Mutations in an antibody Fv against a Ruminococcus YozE family protein

The target was a YozE family protein from Ruminococcus sp.: MMTTTHKSPGGFYAWMMENYLNAQNRFADLARDMYEDYCFPHEDDYDAIYDYLVYDCGAATACIAVFRECWKMYQEAYAYA

The starting heavy chain (HC) and light chain (LC), each numbered sequentially, were: VH: EVQLVQSGAEVKKPGASVKVSCKASGYTFTKYALYWVRQAPGQGLEWIGEIDPKNGETNFNEKFKSRATLTVDTSTSTAYLELSSLRSEDTAVYYCARLGKDGYWGQGTLVTVSS VL: DIQMTQSPSSLSASVGDRVTITCKASQNIRSVLAWFQQKPGKAPKGLIRSSSKLQSGVPSRFSGSGSGTDFTLTISSLQPEDFATYYCQQRYIDTLTFGQGTKVEIK

Predicted starting complex, target first:
Amino acid sequence: MMTTTHKSPGGFYAWMMENYLNAQNRFADLARDMYEDYCFPHEDDYDAIYDYLVYDCGAATACIAVFRECWKMYQEAYAYA
Amino acid sequence: EVQLVQSGAEVKKPGASVKVSCKASGYTFTKYALYWVRQAPGQGLEWIGEIDPKNGETNFNEKFKSRATLTVDTSTSTAYLELSSLRSEDTAVYYCARLGKDGYWGQGTLVTVSS
Amino acid sequence: DIQMTQSPSSLSASVGDRVTITCKASQNIRSVLAWFQQKPGKAPKGLIRSSSKLQSGVPSRFSGSGSGTDFTLTISSLQPEDFATYYCQQRYIDTLTFGQGTKVEIK
Repeated sequence: MMTTTHKSPGGFYAWMMENYLNAQNRFADLARDMYEDYCFPHEDDYDAIYDYLVYDCGAATACIAVFRECWKMYQEAYAYA
Repeated sequence: EVQLVQSGAEVKKPGASVKVSCKASGYTFTKYALYWVRQAPGQGLEWIGEIDPKNGETNFNEKFKSRATLTVDTSTSTAYLELSSLRSEDTAVYYCARLGKDGYWGQGTLVTVSS
Repeated sequence: DIQMTQSPSSLSASVGDRVTITCKASQNIRSVLAWFQQKPGKAPKGLIRSSSKLQSGVPSRFSGSGSGTDFTLTISSLQPEDFATYYCQQRYIDTLTFGQGTKVEIK
């Protein structure tokens, strides 16, 4: 039978704010950039965020890599809750 | 009013190096990745590599990795491409471009390599 | 790495014609594709980002569509200023590559 995976009520955006906005690491740099960008997608949609980072923000390869790592951690945080 | 203004045309001999500059204005230089592209006469666009102006990290097309160097000077909002060990096949117009919204490009720099 | 193949390599068309150009990626690039226009002696100009989003100031006769591996640029009614070479560009993950270009010529 399908086991439900709990998600943060505000999706990836809220999860990044809760976990990294005030942290002291490379993931926190992304969280603060997201916070300061009022146009940043709040939808829980990997593809929408990826496209936004590349073709709206002009994000370099390293920033895209950080986003992918954060997304993986986000999904893993809720996979077994 | 985003502008990318490149240095002037260069004529070089085989074996030499060339350094092309790209001065950015009208936006926060460190917020957008820059990339370099070349176009040989009558040919298509060929990606050389990109640089993150925030920290100077680079990523290259493998074809150019051994001969190309990308740098930035954030104090002057200027990016540089240096290409070494030039050959006649390197004759092309070299462009800097900004990744992201609206796809801004420099005016191009003709580099001619002839014996 | 990711190869981008455009079709056709060139085409001849008249003012008012509907023009369709395709770009095929060698692997899934989601929607991370842009289209550029280049006139002789000029730098490329951005037309479309994220497969289908028009860049600022681009006429509405230009449209883009597709996701995954198959992408299309359409000019609904060709104008004299649209005779140019068109390139697709992907920037998925670690690389940036262009299609080989499609030259649109006056018939």

All structures and outcomes here were computed predictions, and none was confirmed by experiment.

The first variant carried LC V32I, in CDR-L1, where valine lay against target Tyr50, Val54 and Tyr55. With it in place, the binder was predicted to outperform the starting design, and it became the working design. Isoleucine kept those contacts, reached target Asp51 and added a backbone hydrogen bond to Tyr55. Its extra carbon probably filled space along this helix.

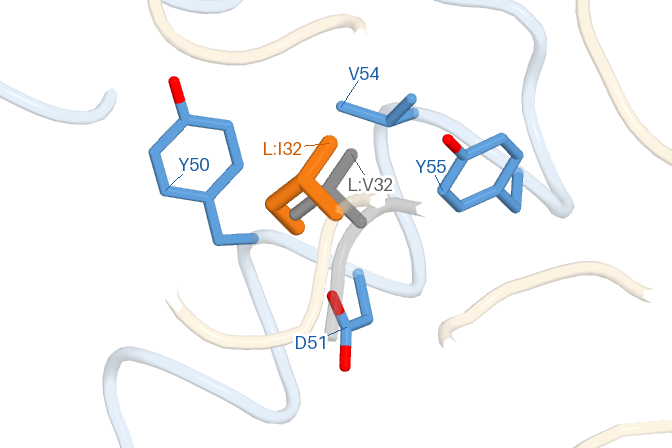
LC V32I, with the old side chain gray, the new one orange, and target Tyr50, Asp51, Val54 and Tyr55 blue. These views use one predicted model apiece and draw its polar contacts as dashes; the text counts only contacts that most of the models share.

HC Y32F with LC I93Y changed a tyrosine resting on target Cys57 and an isoleucine that touched target Arg68 and hydrogen-bonded through its backbone to Tyr50. All told, the variant was predicted to bind more weakly and was dropped. HC Phe32 also reached target Gly58, but LC Tyr93 lost the hydrogen bond and only grazed Arg68, which may explain the decline.

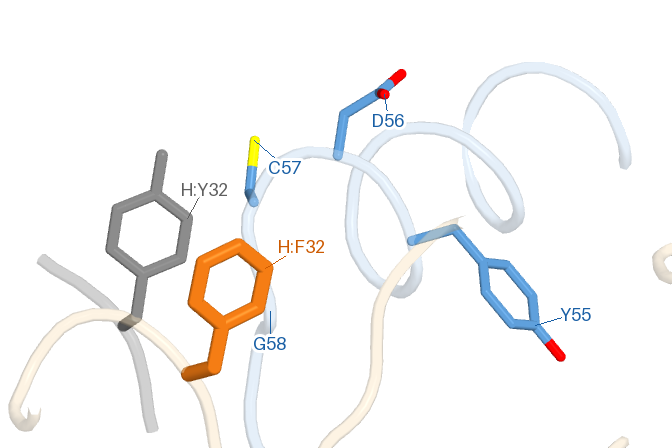
HC Y32F beside target Cys57 and Gly58.

LC R91H, in CDR-L3, replaced an arginine that leaned on target Val54 and hydrogen-bonded to the Ala59 backbone. Introducing it was expected to weaken binding greatly, so the working design stood. Histidine made only glancing contacts, suggesting that it was too short to stand in for arginine in this pose.

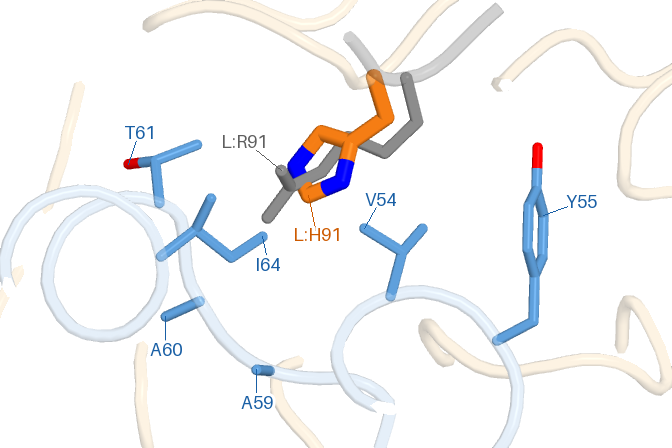
LC R91H among target Val54, Ala59, Thr61 and Ile64.

HC E50D came with LC S31K/R91H/I93D. HC Glu50 had hydrogen-bonded to target Thr61, LC Ser31 had skimmed target Asp51 and Tyr55, and LC Arg91 and Ile93 made the contacts already described. With these mutations, the binder outperformed the working design in prediction and replaced it.

The pose shifted. HC Asp50 kept the hydrogen bonds to the side chain and backbone of target Thr61 and also pressed against it, while LC Lys31 engaged target Asp47. LC His91 hydrogen-bonded to target Tyr50 and nestled among Tyr50, Thr61 and Ile64, and the LC His91 and Asp93 backbones bonded to target Arg68. The new pose apparently suited a histidine that had been harmful alone, though no single mutation could be credited.

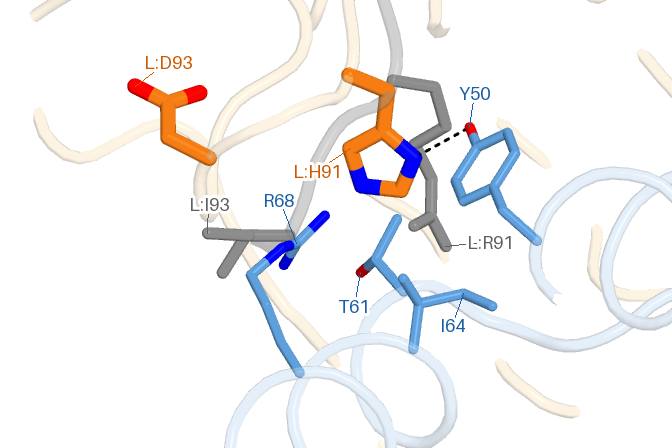
LC R91H/I93D with target Tyr50, Thr61, Ile64 and Arg68, the old binder overlaid on the new pose.

HC D50N altered the CDR-H2 aspartate that held target Thr61. Overall, this variant was predicted to bind far more weakly and was set aside. Asparagine lost both hydrogen bonds, and HC Tyr35 and Asn59 also let go of the threonine. The site probably favored a carboxylate, whose two oxygens can accept bonds from a backbone NH and a hydroxyl together.

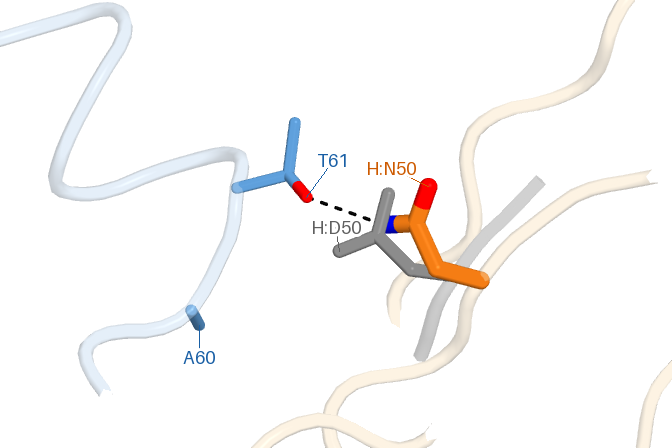
HC D50N beside target Ala60 and Thr61.

LC D94N neutralized a CDR-L3 aspartate that formed a salt bridge with target Arg68. On its introduction, computed binding stayed about the same, and the aspartate was retained. Asparagine hydrogen-bonded to target Arg68 and touched Ala65, so a neutral polar partner seemed sufficient.

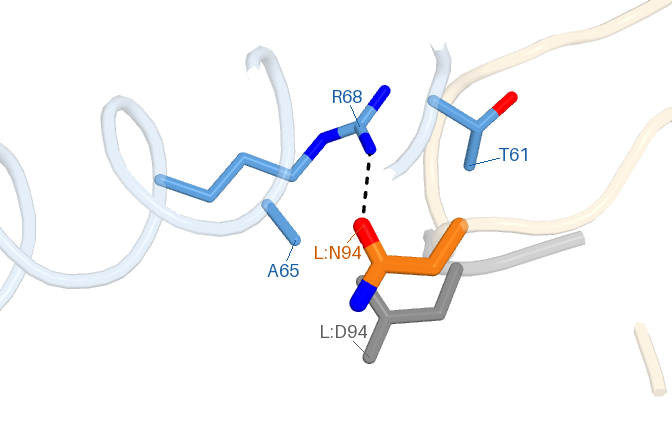
LC D94N near target Thr61, Ala65 and Arg68.

HC Y35G/D50K/L99I was combined with LC D93T. HC Tyr35 and Asp50 had contacted target Thr61, HC Leu99 had brushed target Val54, and the LC Asp93 backbone had bonded to target Arg68. With these changes, the binder was predicted to fall far short of the working design. No reliable pose emerged to explain why, although reversing the charge at HC position 50 was a plausible cause.

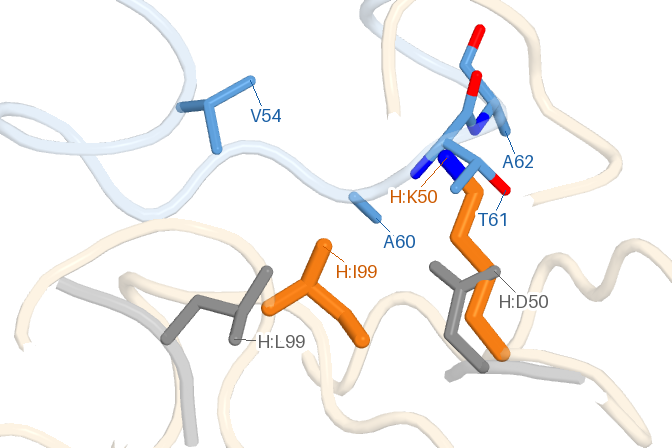
HC D50K/L99I overlaid on the earlier pose, with target Val54, Ala60 and Thr61.

HC D50E with LC R30G/K31S/Y92D lengthened the acid at target Thr61 and replaced three residues that together contacted target Tyr46, Asp47 and Arg68. Taken together, the mutations made modelled binding far weaker and were discarded. HC Glu50 preserved the threonine contacts, but LC Gly30 and Ser31 largely disengaged and LC Asp92 made only backbone bonds. Losing the hold on target Tyr46 and Asp47 was the likelier problem.

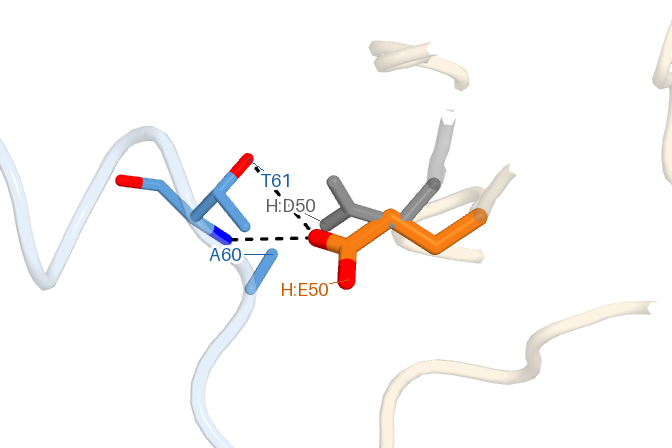
HC D50E beside target Ala60 and Thr61.

HC Y35F/G100S was paired with LC I32T/D94H. In order, the old residues had met the target at Thr61, faintly at Tyr55, across Tyr46, Asp47 and Tyr50, and at Arg68. Introducing all four left expected binding about the same, and none was kept. LC Thr32 held only target Tyr50, and the other three made marginal contacts. A new backbone bond between HC Lys101 and target Tyr55 may have helped offset the losses.

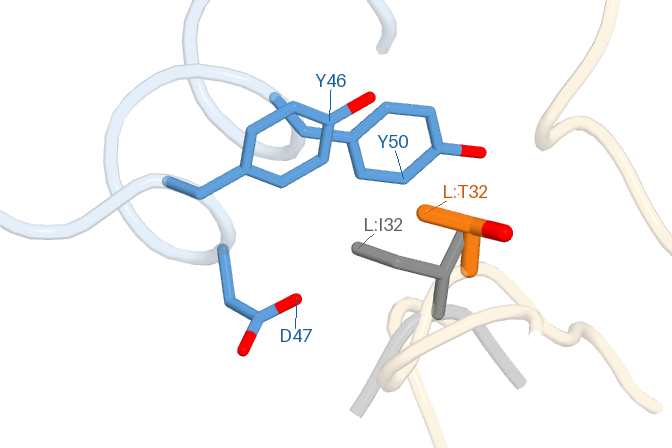
LC I32T facing target Tyr46, Asp47 and Tyr50.

HC D50F/D52T came with LC K53M/L96H. HC Asp50 had held target Thr61 and LC Lys53 had salt-bridged to target Asp51, while HC Asp52 and LC Leu96 hardly reached the target. So mutated, the binder was predicted to underperform the working design by a wide margin. The pose moved, and of the new residues only HC Thr52 made a firm contact, with the target Gly58 backbone. Replacing two charged anchors with nonpolar groups was probably costly.

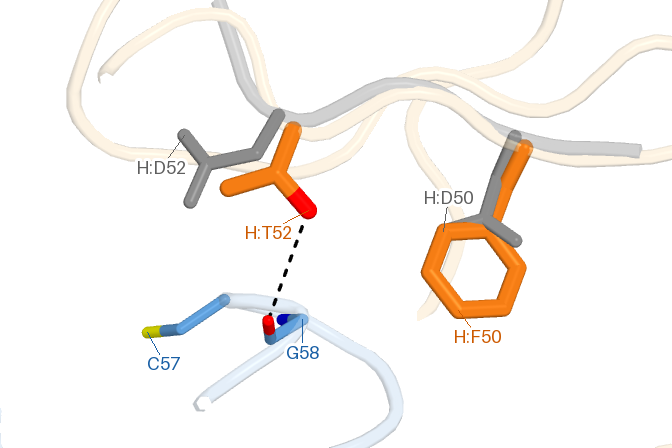
HC D50F/D52T with target Cys57 and Gly58, the old binder overlaid on the new pose.

LC D93G/L96W changed an aspartate whose backbone bonded to target Arg68 and a leucine just within reach of target Thr61. On balance, the variant was predicted to bind more weakly and was not adopted. Tryptophan settled against target Thr61, but HC Tyr35 lost its contact there and the bond to target Arg68 disappeared. Crowding by the indole or a looser loop could have been responsible.

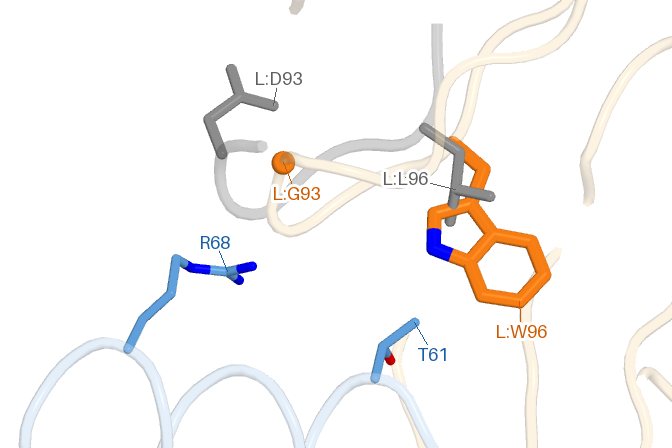
LC D93G/L96W near target Thr61 and Arg68.

LC I32Y replaced the isoleucine spanning target Tyr46, Asp47 and Tyr50. Once it was introduced, predicted binding weakened, so isoleucine stayed. Tyrosine hydrogen-bonded to target Asp47 but left Tyr46, and the backbone bond between HC Ala33 and target Gly58 broke. The larger ring may have unsettled the wider fit.

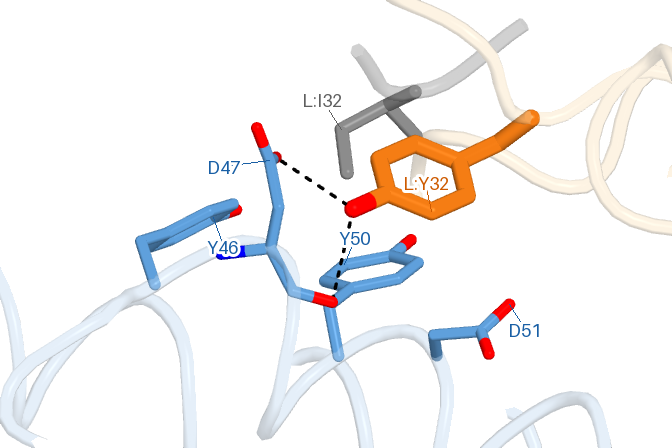
LC I32Y facing target Tyr46, Asp47, Tyr50 and Asp51.

HC Y35W was joined by LC R30F/R49T/D93L. The tyrosine had rested on target Thr61, the arginines had salt-bridged to target Asp47 and Asp51, and the aspartate's backbone had bonded to target Arg68. With this set in place, the binder was predicted to trail the working design badly. Both bridges and the backbone bond vanished, and HC Trp35 found no stable contact. Removing positive charge opposite an acidic helix probably contributed.

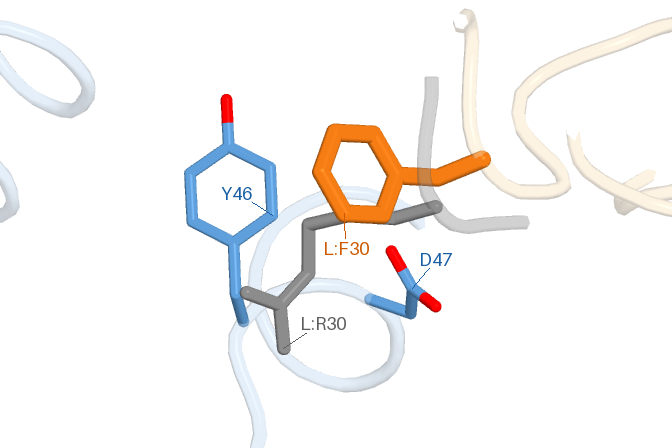
LC R30F beside target Tyr46 and Asp47.

HC Y35E with LC D94E changed the ring against target Thr61 and the acid paired with target Arg68. All told, the variant was computed to bind far more weakly and was dropped. LC Glu94 kept the salt bridge and added contacts, whereas HC Glu35 made no lasting ones. That pointed to the exchange of a ring for a charge, perhaps unfavorable near HC Asp50.

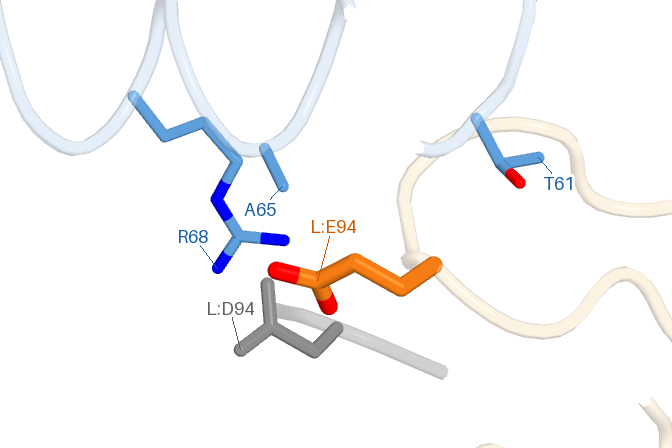
LC D94E near target Thr61, Ala65 and Arg68.

HC A33L/G100S was combined with LC I32W/Y92A. The alanine had met target Gly58 and Ala60, the glycine had grazed target Tyr55, and both LC residues had lain against target Tyr46, among other contacts. Introducing these was expected to weaken binding sharply, and the working design stood. The pose was too uncertain to interpret, though added bulk at two close contacts may have caused clashes.

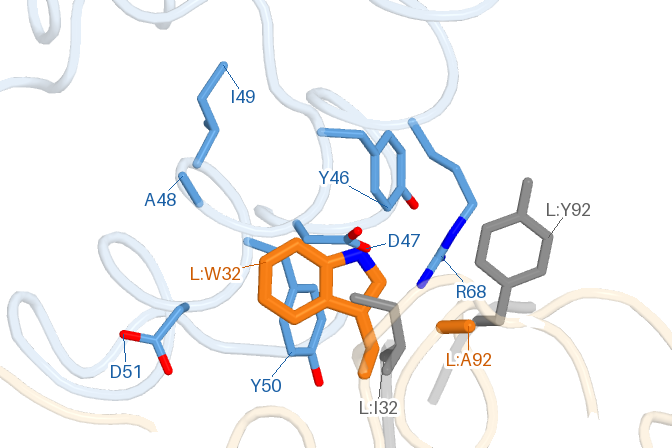
LC I32W/Y92A overlaid on the earlier pose, with target Tyr46, Asp47, Tyr50 and Arg68.

HC Y32F with LC Y92G replaced two tyrosines, the first touching target Gly58 and the second touching target Tyr46 while its backbone bonded to Arg68. With both in place, the binder was predicted to outperform the working design, and they were kept. HC Phe32 stayed on target Gly58, LC Gly92 scarcely reached target Arg68, and LC Arg30 lost its salt bridge. The contacts did not explain the gain.

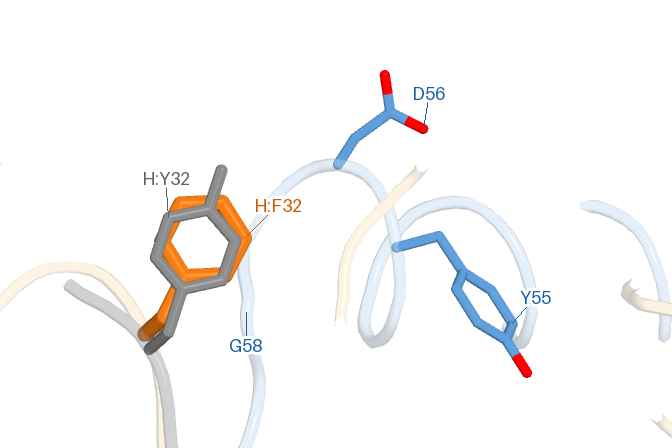
HC Y32F beside target Tyr55, Asp56 and Gly58.

This variant, carrying HC Y32F/E50D and LC S31K/V32I/R91H/Y92G/I93D, was the best overall, with a confidently modelled interface and far better predicted binding than the start: VH: EVQLVQSGAEVKKPGASVKVSCKASGYTFTKFALYWVRQAPGQGLEWIGDIDPKNGETNFNEKFKSRATLTVDTSTSTAYLELSSLRSEDTAVYYCARLGKDGYWGQGTLVTVSS VL: DIQMTQSPSSLSASVGDRVTITCKASQNIRKILAWFQQKPGKAPKGLIRSSSKLQSGVPSRFSGSGSGTDFTLTISSLQPEDFATYYCQQHGDDTLTFGQGTKVEIK

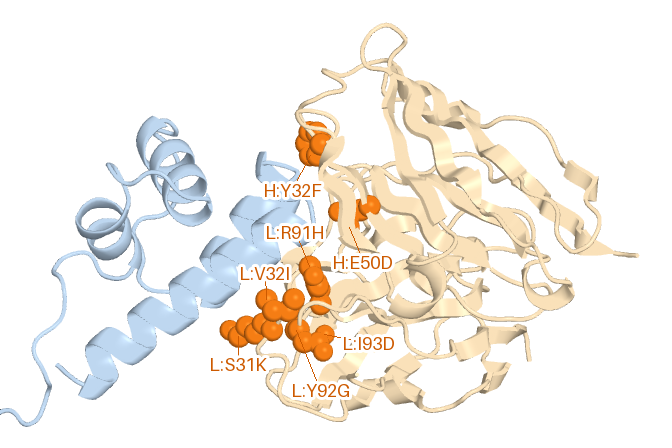
The final complex, with the target pale blue, the binder pale orange and the mutated side chains as orange spheres.

The predictions favored an acid at HC position 50 to hydrogen-bond with target Thr61, supported by HC Asn59 and a tyrosine or phenylalanine at HC position 35, with small HC Ala33 against target Gly58 and Ala60. Along the target's acidic helix, they favored medium-sized, hydrophobic LC Ile32 against target Tyr50, with basic LC Arg30, Lys31, Arg49 and Lys53 and HC Lys101 near target Asp47, Asp51 and Asp56. LC His91 suited target Tyr50, Thr61 and Ile64 only with its companion mutations, while target Arg68 accepted either aspartate or asparagine at LC position 94.

The clearest things to avoid, by prediction, were neutralizing HC Asp50, placing tyrosine at LC position 32 and introducing LC His91 alone. Less certainly, because those mutations came in groups, the predictions also disfavored glycine, tryptophan or glutamate at HC position 35 and stripping basic residues from the LC.